# Swapping side chains in a minibinder against a UTRA domain

The target is a UTRA domain-containing protein from Gammaproteobacteria. The site combines an exposed β-strand edge, a neighboring helix and hydrophobic side chains bordered by charged ones.

Target sequence: FGATKTWEHLGEVQSEVVRFAVRFPSDKEQSALLIDADAPVYDFVRLRLLNGEPVSLDLTVMPVGLVPGLTKSHLEG

Starting binder, 84 residues: NPFNGPLKIEAHLTPGLFDLSIQFPRPISLKDAKEVIKLAEEAKELHFAGEFKKAKKKFKKIVKVVLGDDPSAGEAIAIKVENN

The predicted pose of the binder on its target:
């Protein structure tokens, strides 16, 4: 349990996944992130909305093995 | 507008993780958010390619989309590279 999030008193907060993919990392990602070519990654963009209007976004690349079974629906709501 | 802070752009590049977070000082349109996403993806690819000056130019374009010519605009762009 955390403290009340600052956004909750301003309106209804939602998250939407704009893009979600599972793929192998590029050569540049392999070297920059120190991951193997055969280690798949999640590649997603998530938008945070306040009363239906975009207020922030995240763009993430991370290995599947870190959070196995992650789906688009886990990131939304 | 309940947001009163600066535009905040933070990127973290660590072993096994890339995360770029952009927090707007106020809500923006969906059309503008789509443009920001496109520019952010381009900045990511440029950063991975080692084209850091070009990546910074993309972040400056993001600032312009979000804030326009608003003279009260602030910006913080932080890209950290952490290796173990």
């Amino acid at each position: 349990f955390g403290a009340t999030k600052t956004w909750e008193h301003l309106g209804e907060v939602q998250s939407e996944v704009v893009r979600f993919a599972v793929r192998f990392p590029s050569d540049k990602e392999q070297s920059a992130l120190l991951i193997d070519a055969d280690a798949p990654v999640y590649d997603f963009v998530r938008l945070r909305l306040l009363n239906g209007e975009p207020v922030s976004l995240d763009l993430t690349v991370m290995p599947v093995g870190l959070v196995p079974g992650l789906t688009k629906s886990h990131l939304e709501g | 507008n309940p947001f009163n802070g600066p535009l905040k752009i933070e990127a973290h590049l660590t072993p096994g993780l890339f995360d770029l977070s952009i927090q707007f000082p106020r809500p923006i349109s969906l059309k503008d958010a789509k443009e920001v996403i496109k520019l952010a993806e381009e900045a990511k690819e440029l950063h991975f390619a080692g084209e850091f000056k070009k990546a910074k130019k993309k972040f400056k374009k993001i600032v312009k989309v979000v804030l326009g010519d608003d003279p009260s605009a602030g910006e913080a762009i932080a890209i950290k590279v952490e290796n173990n």

The binder's second strand pairs with the target strand running from Val55 to Val61, while its helix lies across target Pro54, Leu57 and Leu59. All structures and binding outcomes here are computational predictions, not experimental measurements. Every swap is in the binder, and each mutant is compared with the current lead, initially the starting design.

## Gly16 to Arg, Leu20 to Phe

Gly16 and Leu20 make backbone hydrogen bonds to target Leu33 and Leu59, respectively. The mutant ranks about the same. Both bonds survive, and the new side chains rest on target Pro63 and Leu59, but lost packing on target Leu57 may offset this.

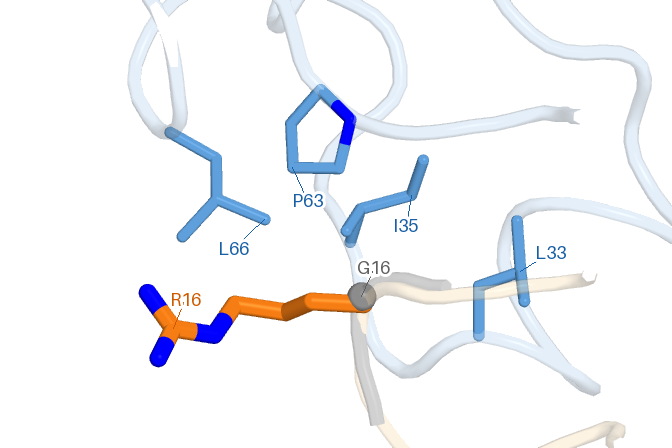
Gly16 to Arg near target Leu33 and Pro63, with the old side chain gray, the new one orange and target residues blue. Dashes in these pictures mark polar contacts in a single prediction; only those that persist from model to model count as bonds in the text.

## Ser21 to Gly, Phe24 to Pro

Ser21 hydrogen-bonds to target Asp58. Phe24 covers target Pro54 through Leu57 and pairs with the backbone of Val55. The predicted loss is large, and no reliable pose emerges. Glycine loosens strands and proline lacks a backbone NH, so either could disrupt the pairing.

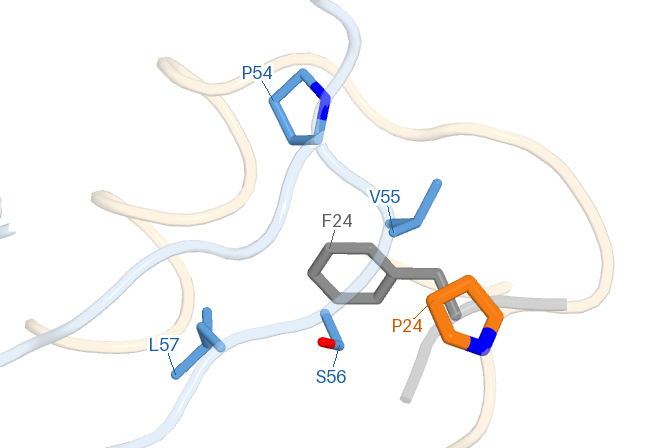
Phe24 to Pro, laid onto the earlier pose beside target Pro54 through Leu57.

## Phe3 to Trp, Ser21 to Arg

Phe3 sits in a loop against target Trp7, Leu50 and Val55, and Ser21 bonds to target Asp58. Predicted binding is essentially unchanged. Arg21 forms a salt bridge with Asp58, while Trp3 loses the contact with target Trp7. An exposed ion pair may offer little over the hydrogen bond it replaces.

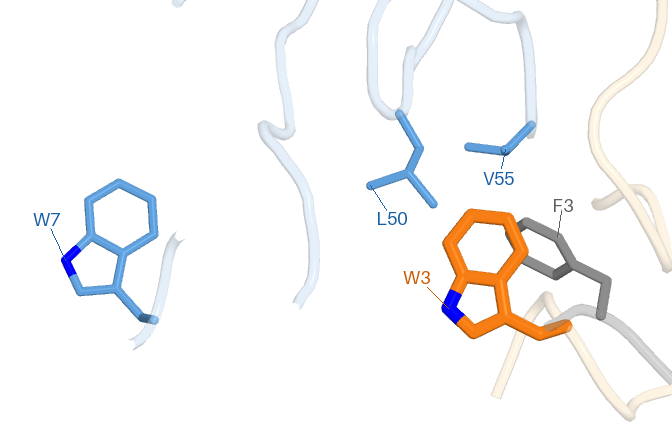
Phe3 to Trp beside target Trp7, Leu50 and Val55.

## Leu13 to Ile, Ser21 to Ile, Ala40 to Val

Leu13 leans on target Leu33, Ser21 bonds to target Asp58, and Ala40 grazes target Leu59. The score hardly moves. Val40 fits against Leu59, but both isoleucines make only glancing contact, suggesting that the serine's hydrogen bond is dispensable.

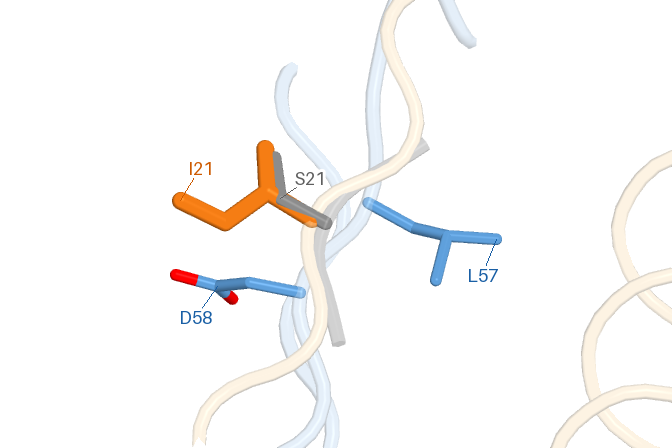
Ser21 to Ile near target Leu57 and Asp58.

## Ile22 to Val, Leu30 to Arg

Ile22 pairs with and packs against target Leu57. Leu30, in the helix, only brushes target Leu47 and Pro54. This mutant ranks higher and becomes the current lead, carrying both swaps forward.

Val22 keeps both interactions, while Arg30 lies against Pro54 and forms a salt bridge with target Glu16. Arginine suits such a border, offering a hydrocarbon stem and a charged tip. That is a plausible explanation, though neither swap is tested alone.

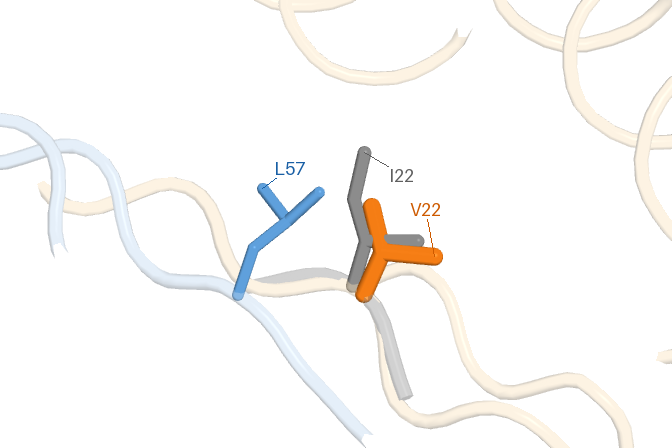
Ile22 to Val beside target Leu57.

## Phe3 to Pro, Glu42 to Lys

In the current lead, neither Phe3 nor Glu42 touches the target consistently. The result is a virtual tie. Pro3 skims target Leu10 and Lys42 makes no lasting contact, so both positions appear peripheral.

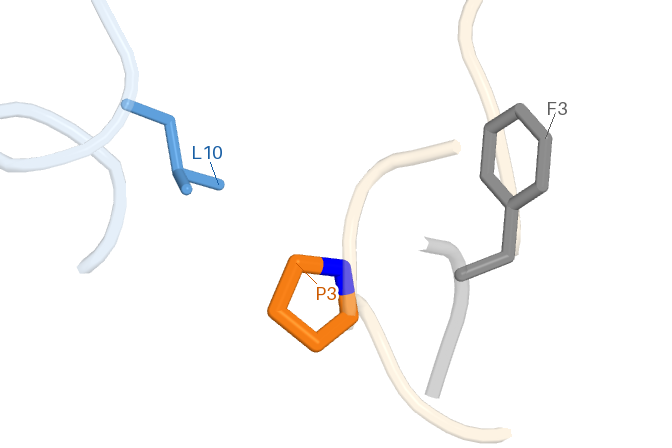
Phe3 to Pro near target Leu10.

## Leu17 to Gln, Ala49 to Val

Leu17 lightly contacts target Leu33 and Thr60 through Met62, and Ala49 meets target Lys28. There is no clear predicted gain or loss. Gln17 settles against Met62 and Val49 stays on Lys28, so position 17 seems not to require a hydrophobic residue.

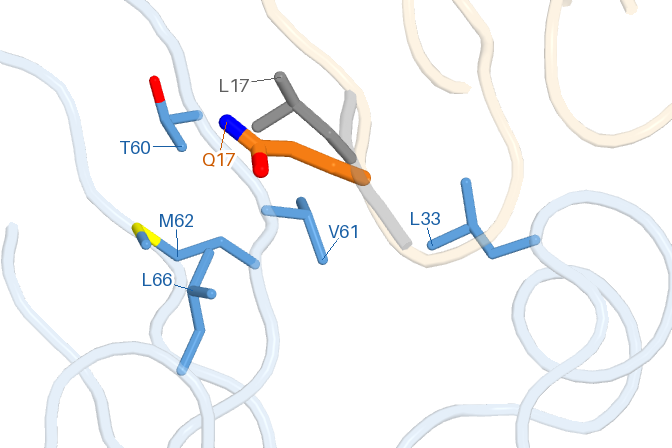
Leu17 to Gln near target Leu33, Val61 and Met62.

## Leu13 to Ile, Phe18 to Glu

Leu13 contacts target Ala32 and Leu33, while Phe18 pairs with the backbone of target Val61. Predicted binding is weaker. Ile13 retains only Ala32, and Glu18 keeps its backbone bond but approaches target Glu29. Binder Gly16 also loses its bond to Leu33.

Since Ile13 appeared earlier in a neutral mutant, glutamate is the likelier cause: it brings a negative charge into largely hydrophobic surroundings, next to another acid.

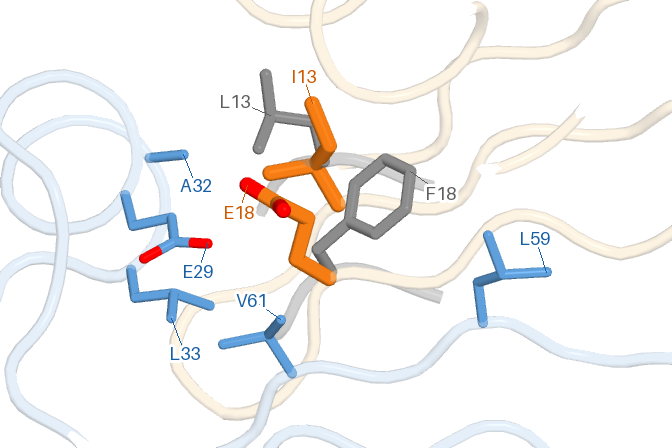
Phe18 to Glu and Leu13 to Ile near target Glu29, Ala32, Leu33 and Val61.

## Asn4 to Gln, Phe48 to Leu, Ala49 to Met

Asn4 has no persistent partner. Phe48 rests on target Glu29, Leu33 and Val61, and Ala49 on target Lys28. The ranking holds roughly level. Gln4 remains unengaged, Leu48 loses only Val61, and Met49 keeps Lys28. A smaller hydrophobic residue apparently suffices at position 48.

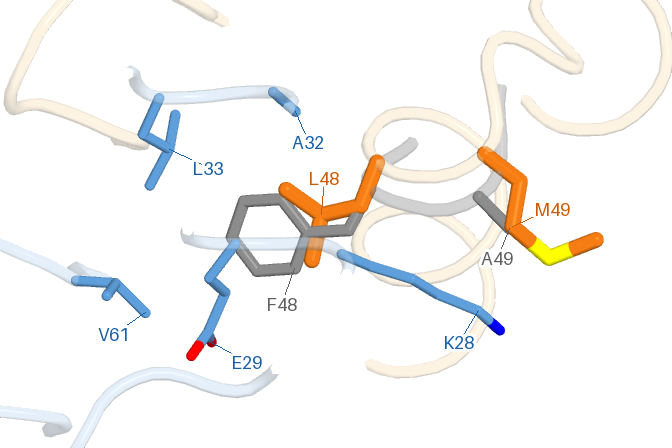
Phe48 to Leu and Ala49 to Met beside target Lys28, Glu29, Leu33 and Val61.

## Leu17 to Val, Val81 to Ala

Leu17 sits loosely near target Met62 and its neighbors, while Val81, in the third strand, has no regular target contact. The mutant is inferior by the score. Val17 packs against Met62, as the tolerated glutamine did, and Ala81 stays unengaged. The contacts offer no clear explanation, though trimming Val81 might weaken the binder's own fold.

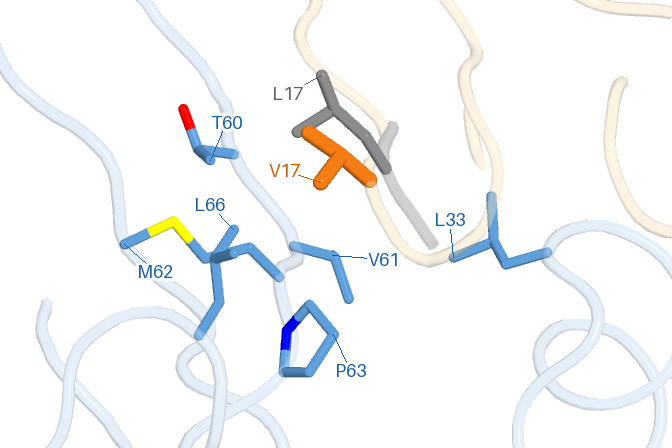
Leu17 to Val near target Leu33, Met62 and Leu66.

## Asp19 to Glu, Phe24 to Leu

Asp19 hydrogen-bonds to target Thr60 but lies near the like-charged target Asp58. Phe24 spans target Pro54 through Ser56. Predicted binding stays comparable. Glu19 loses both the bond and the close repulsion, which may cancel. Leu24 keeps its backbone bond and packing with Val55, so the aromatic ring seems optional.

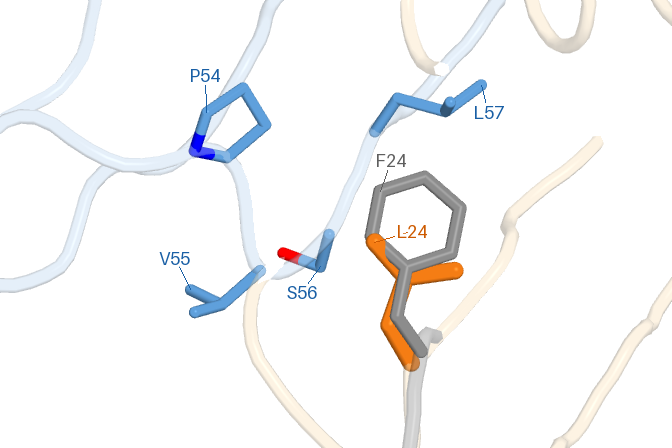
Phe24 to Leu beside target Pro54 through Leu57.

## Ser21 to Met, Pro27 to Phe

Ser21 now just grazes target Leu57 and Asp58, and Pro27 rests on target Glu53 and Val55. Neither design clearly outranks the other. Met21 adds little. Phe27 reaches target Leu50, but binder Ile28 loses its backbone bond to target Pro54, perhaps an even trade.

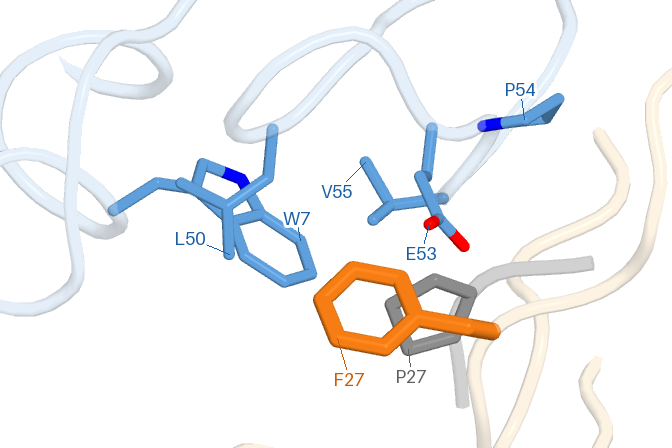
Pro27 to Phe near target Leu50, Glu53 and Val55.

## Phe24 to Ile, Lys44 to Asp

Phe24 holds the target strand around Val55. Lys44 lies on target Leu59 and forms a salt bridge with target Asp43, despite nearby target Arg19 and Arg23. The mutant ranks far lower, and the model cannot place it with confidence.

Aspartate would likely repel Asp43 and cover Leu59 poorly. Isoleucine, branched close to the backbone, might also fit badly where leucine is accepted. The two effects cannot be separated.

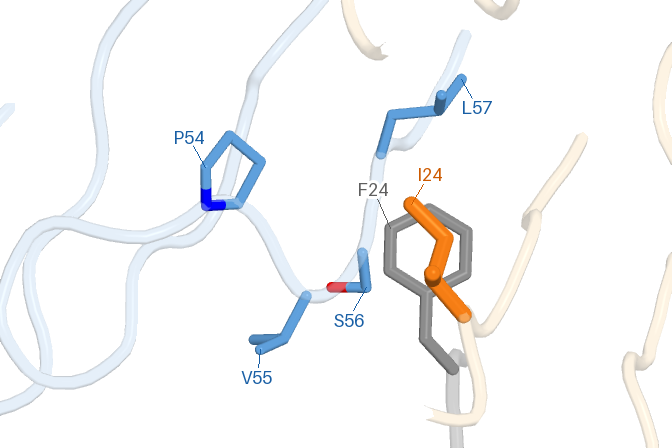
Phe24 to Ile, with target Pro54 through Leu57 alongside.

## Pro15 to His, Leu20 to Phe, Lys44 to Asn

Pro15 contacts target Leu34, Leu20 and Lys44 share target Leu59, and Lys44 bridges to target Asp43. Together the swaps bring a predicted loss. His15 leaves Leu34, Phe20 keeps only its backbone bond, and Asn44 gives up the salt bridge and scarcely reaches Leu59. The bond from binder Gly16 to target Leu33 disappears too. Phe20 was tolerated before, which points toward position 15 or 44.

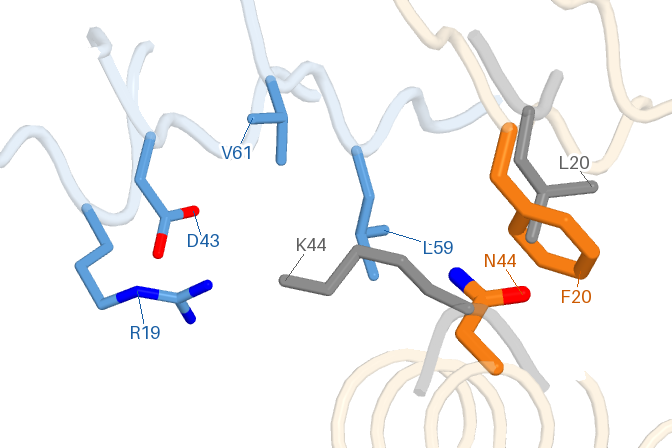
Leu20 to Phe and Lys44 to Asn near target Arg19, Asp43 and Leu59.

## Asp19 to Gln, His47 to Ile, Glu75 to Tyr

Asp19 bonds to target Thr60 beside target Asp58, while His47 and Glu75 lack stable target contacts. This mutant is superior by the score, and all three swaps enter the current lead.

Gln19 gives up the hydrogen bond and sheds the repulsion. Binder Leu17, Phe18 and Phe24 gain packing on target Met62, Val61 and Leu57, respectively. Removing the charge may help, since glutamate here brought no gain. However, Ile47 and Tyr75, still without target contacts, could contribute through the fold.

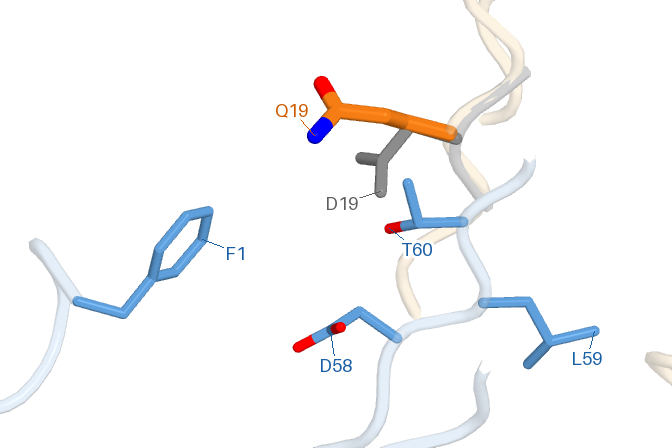
Asp19 to Gln near target Asp58, Leu59 and Thr60.

## Phe3 to Glu, Pro15 to Val, Ser21 to Leu

Phe3 now nestles among target Trp7, Leu10, Leu50 and Val55. Pro15 touches target Leu34, and Ser21 skims target Leu57 and Asp58. The mutant ranks alongside the current lead, which is retained. Glu3 disengages, Val15 keeps Leu34, and Leu21 lies against Asp58. Despite its packing, Phe3 again looks replaceable.

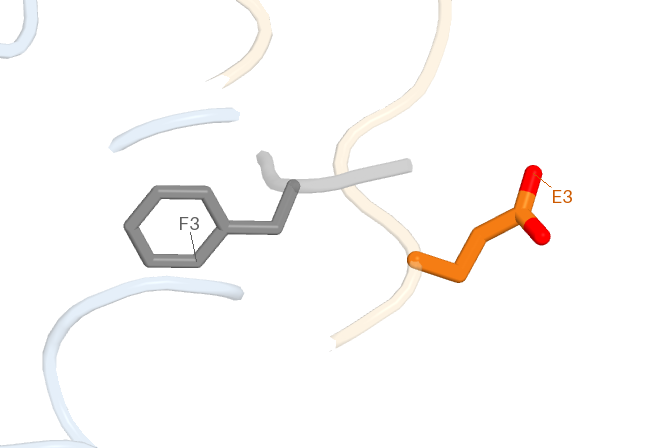
Phe3 to Glu, with the old binder laid onto the new pose and no target residue close enough to draw.

## What this target wants from a binder

The best design carries Gln19, Val22, Arg30, Ile47 and Tyr75. It ranks far higher than the start, with a confidently modeled interface.

Final sequence: NPFNGPLKIEAHLTPGLFQLSVQFPRPISRKDAKEVIKLAEEAKELIFAGEFKKAKKKFKKIVKVVLGDDPSAGYAIAIKVENN

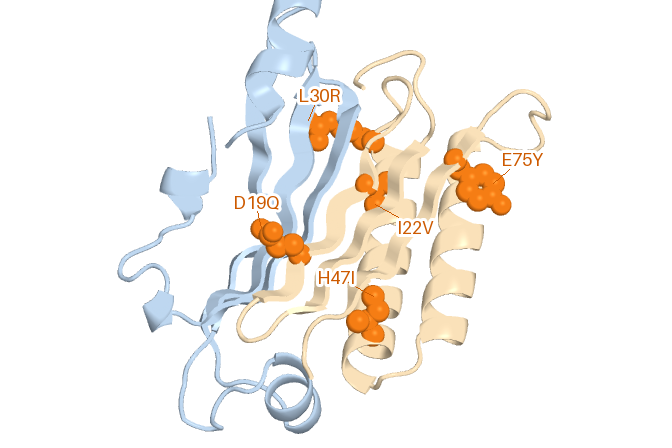
The final complex, with the target pale blue, the binder pale orange and side chains that differ from the start as orange spheres.

The predictions favor an intact strand pairing, from binder positions 18, 20, 22 and 24 to target Val61, Leu59, Leu57 and Val55. Hydrophobic side chains suit these positions, with valine at 22 and phenylalanine or leucine at 24. In the binder's helix, nonpolar residues at 33, 36, 37, 40 and 48 cover the adjoining surface.

At the borders, the models favor long, positive side chains that also pack: Arg30 toward target Glu16 and Lys44 toward target Asp43. Neutral glutamine appears to suit position 19, beside target Asp58. Binder positions 3, 21 and 49 accept varied residues.

The predictions argue against acids at binder positions 18 and 44, and against glycine at 21 combined with proline at 24. Shortening Lys44 and pairing Val17 with Ala81 also look unfavorable. Each of these cautions comes from combined swaps, so any single residue's role remains an inference.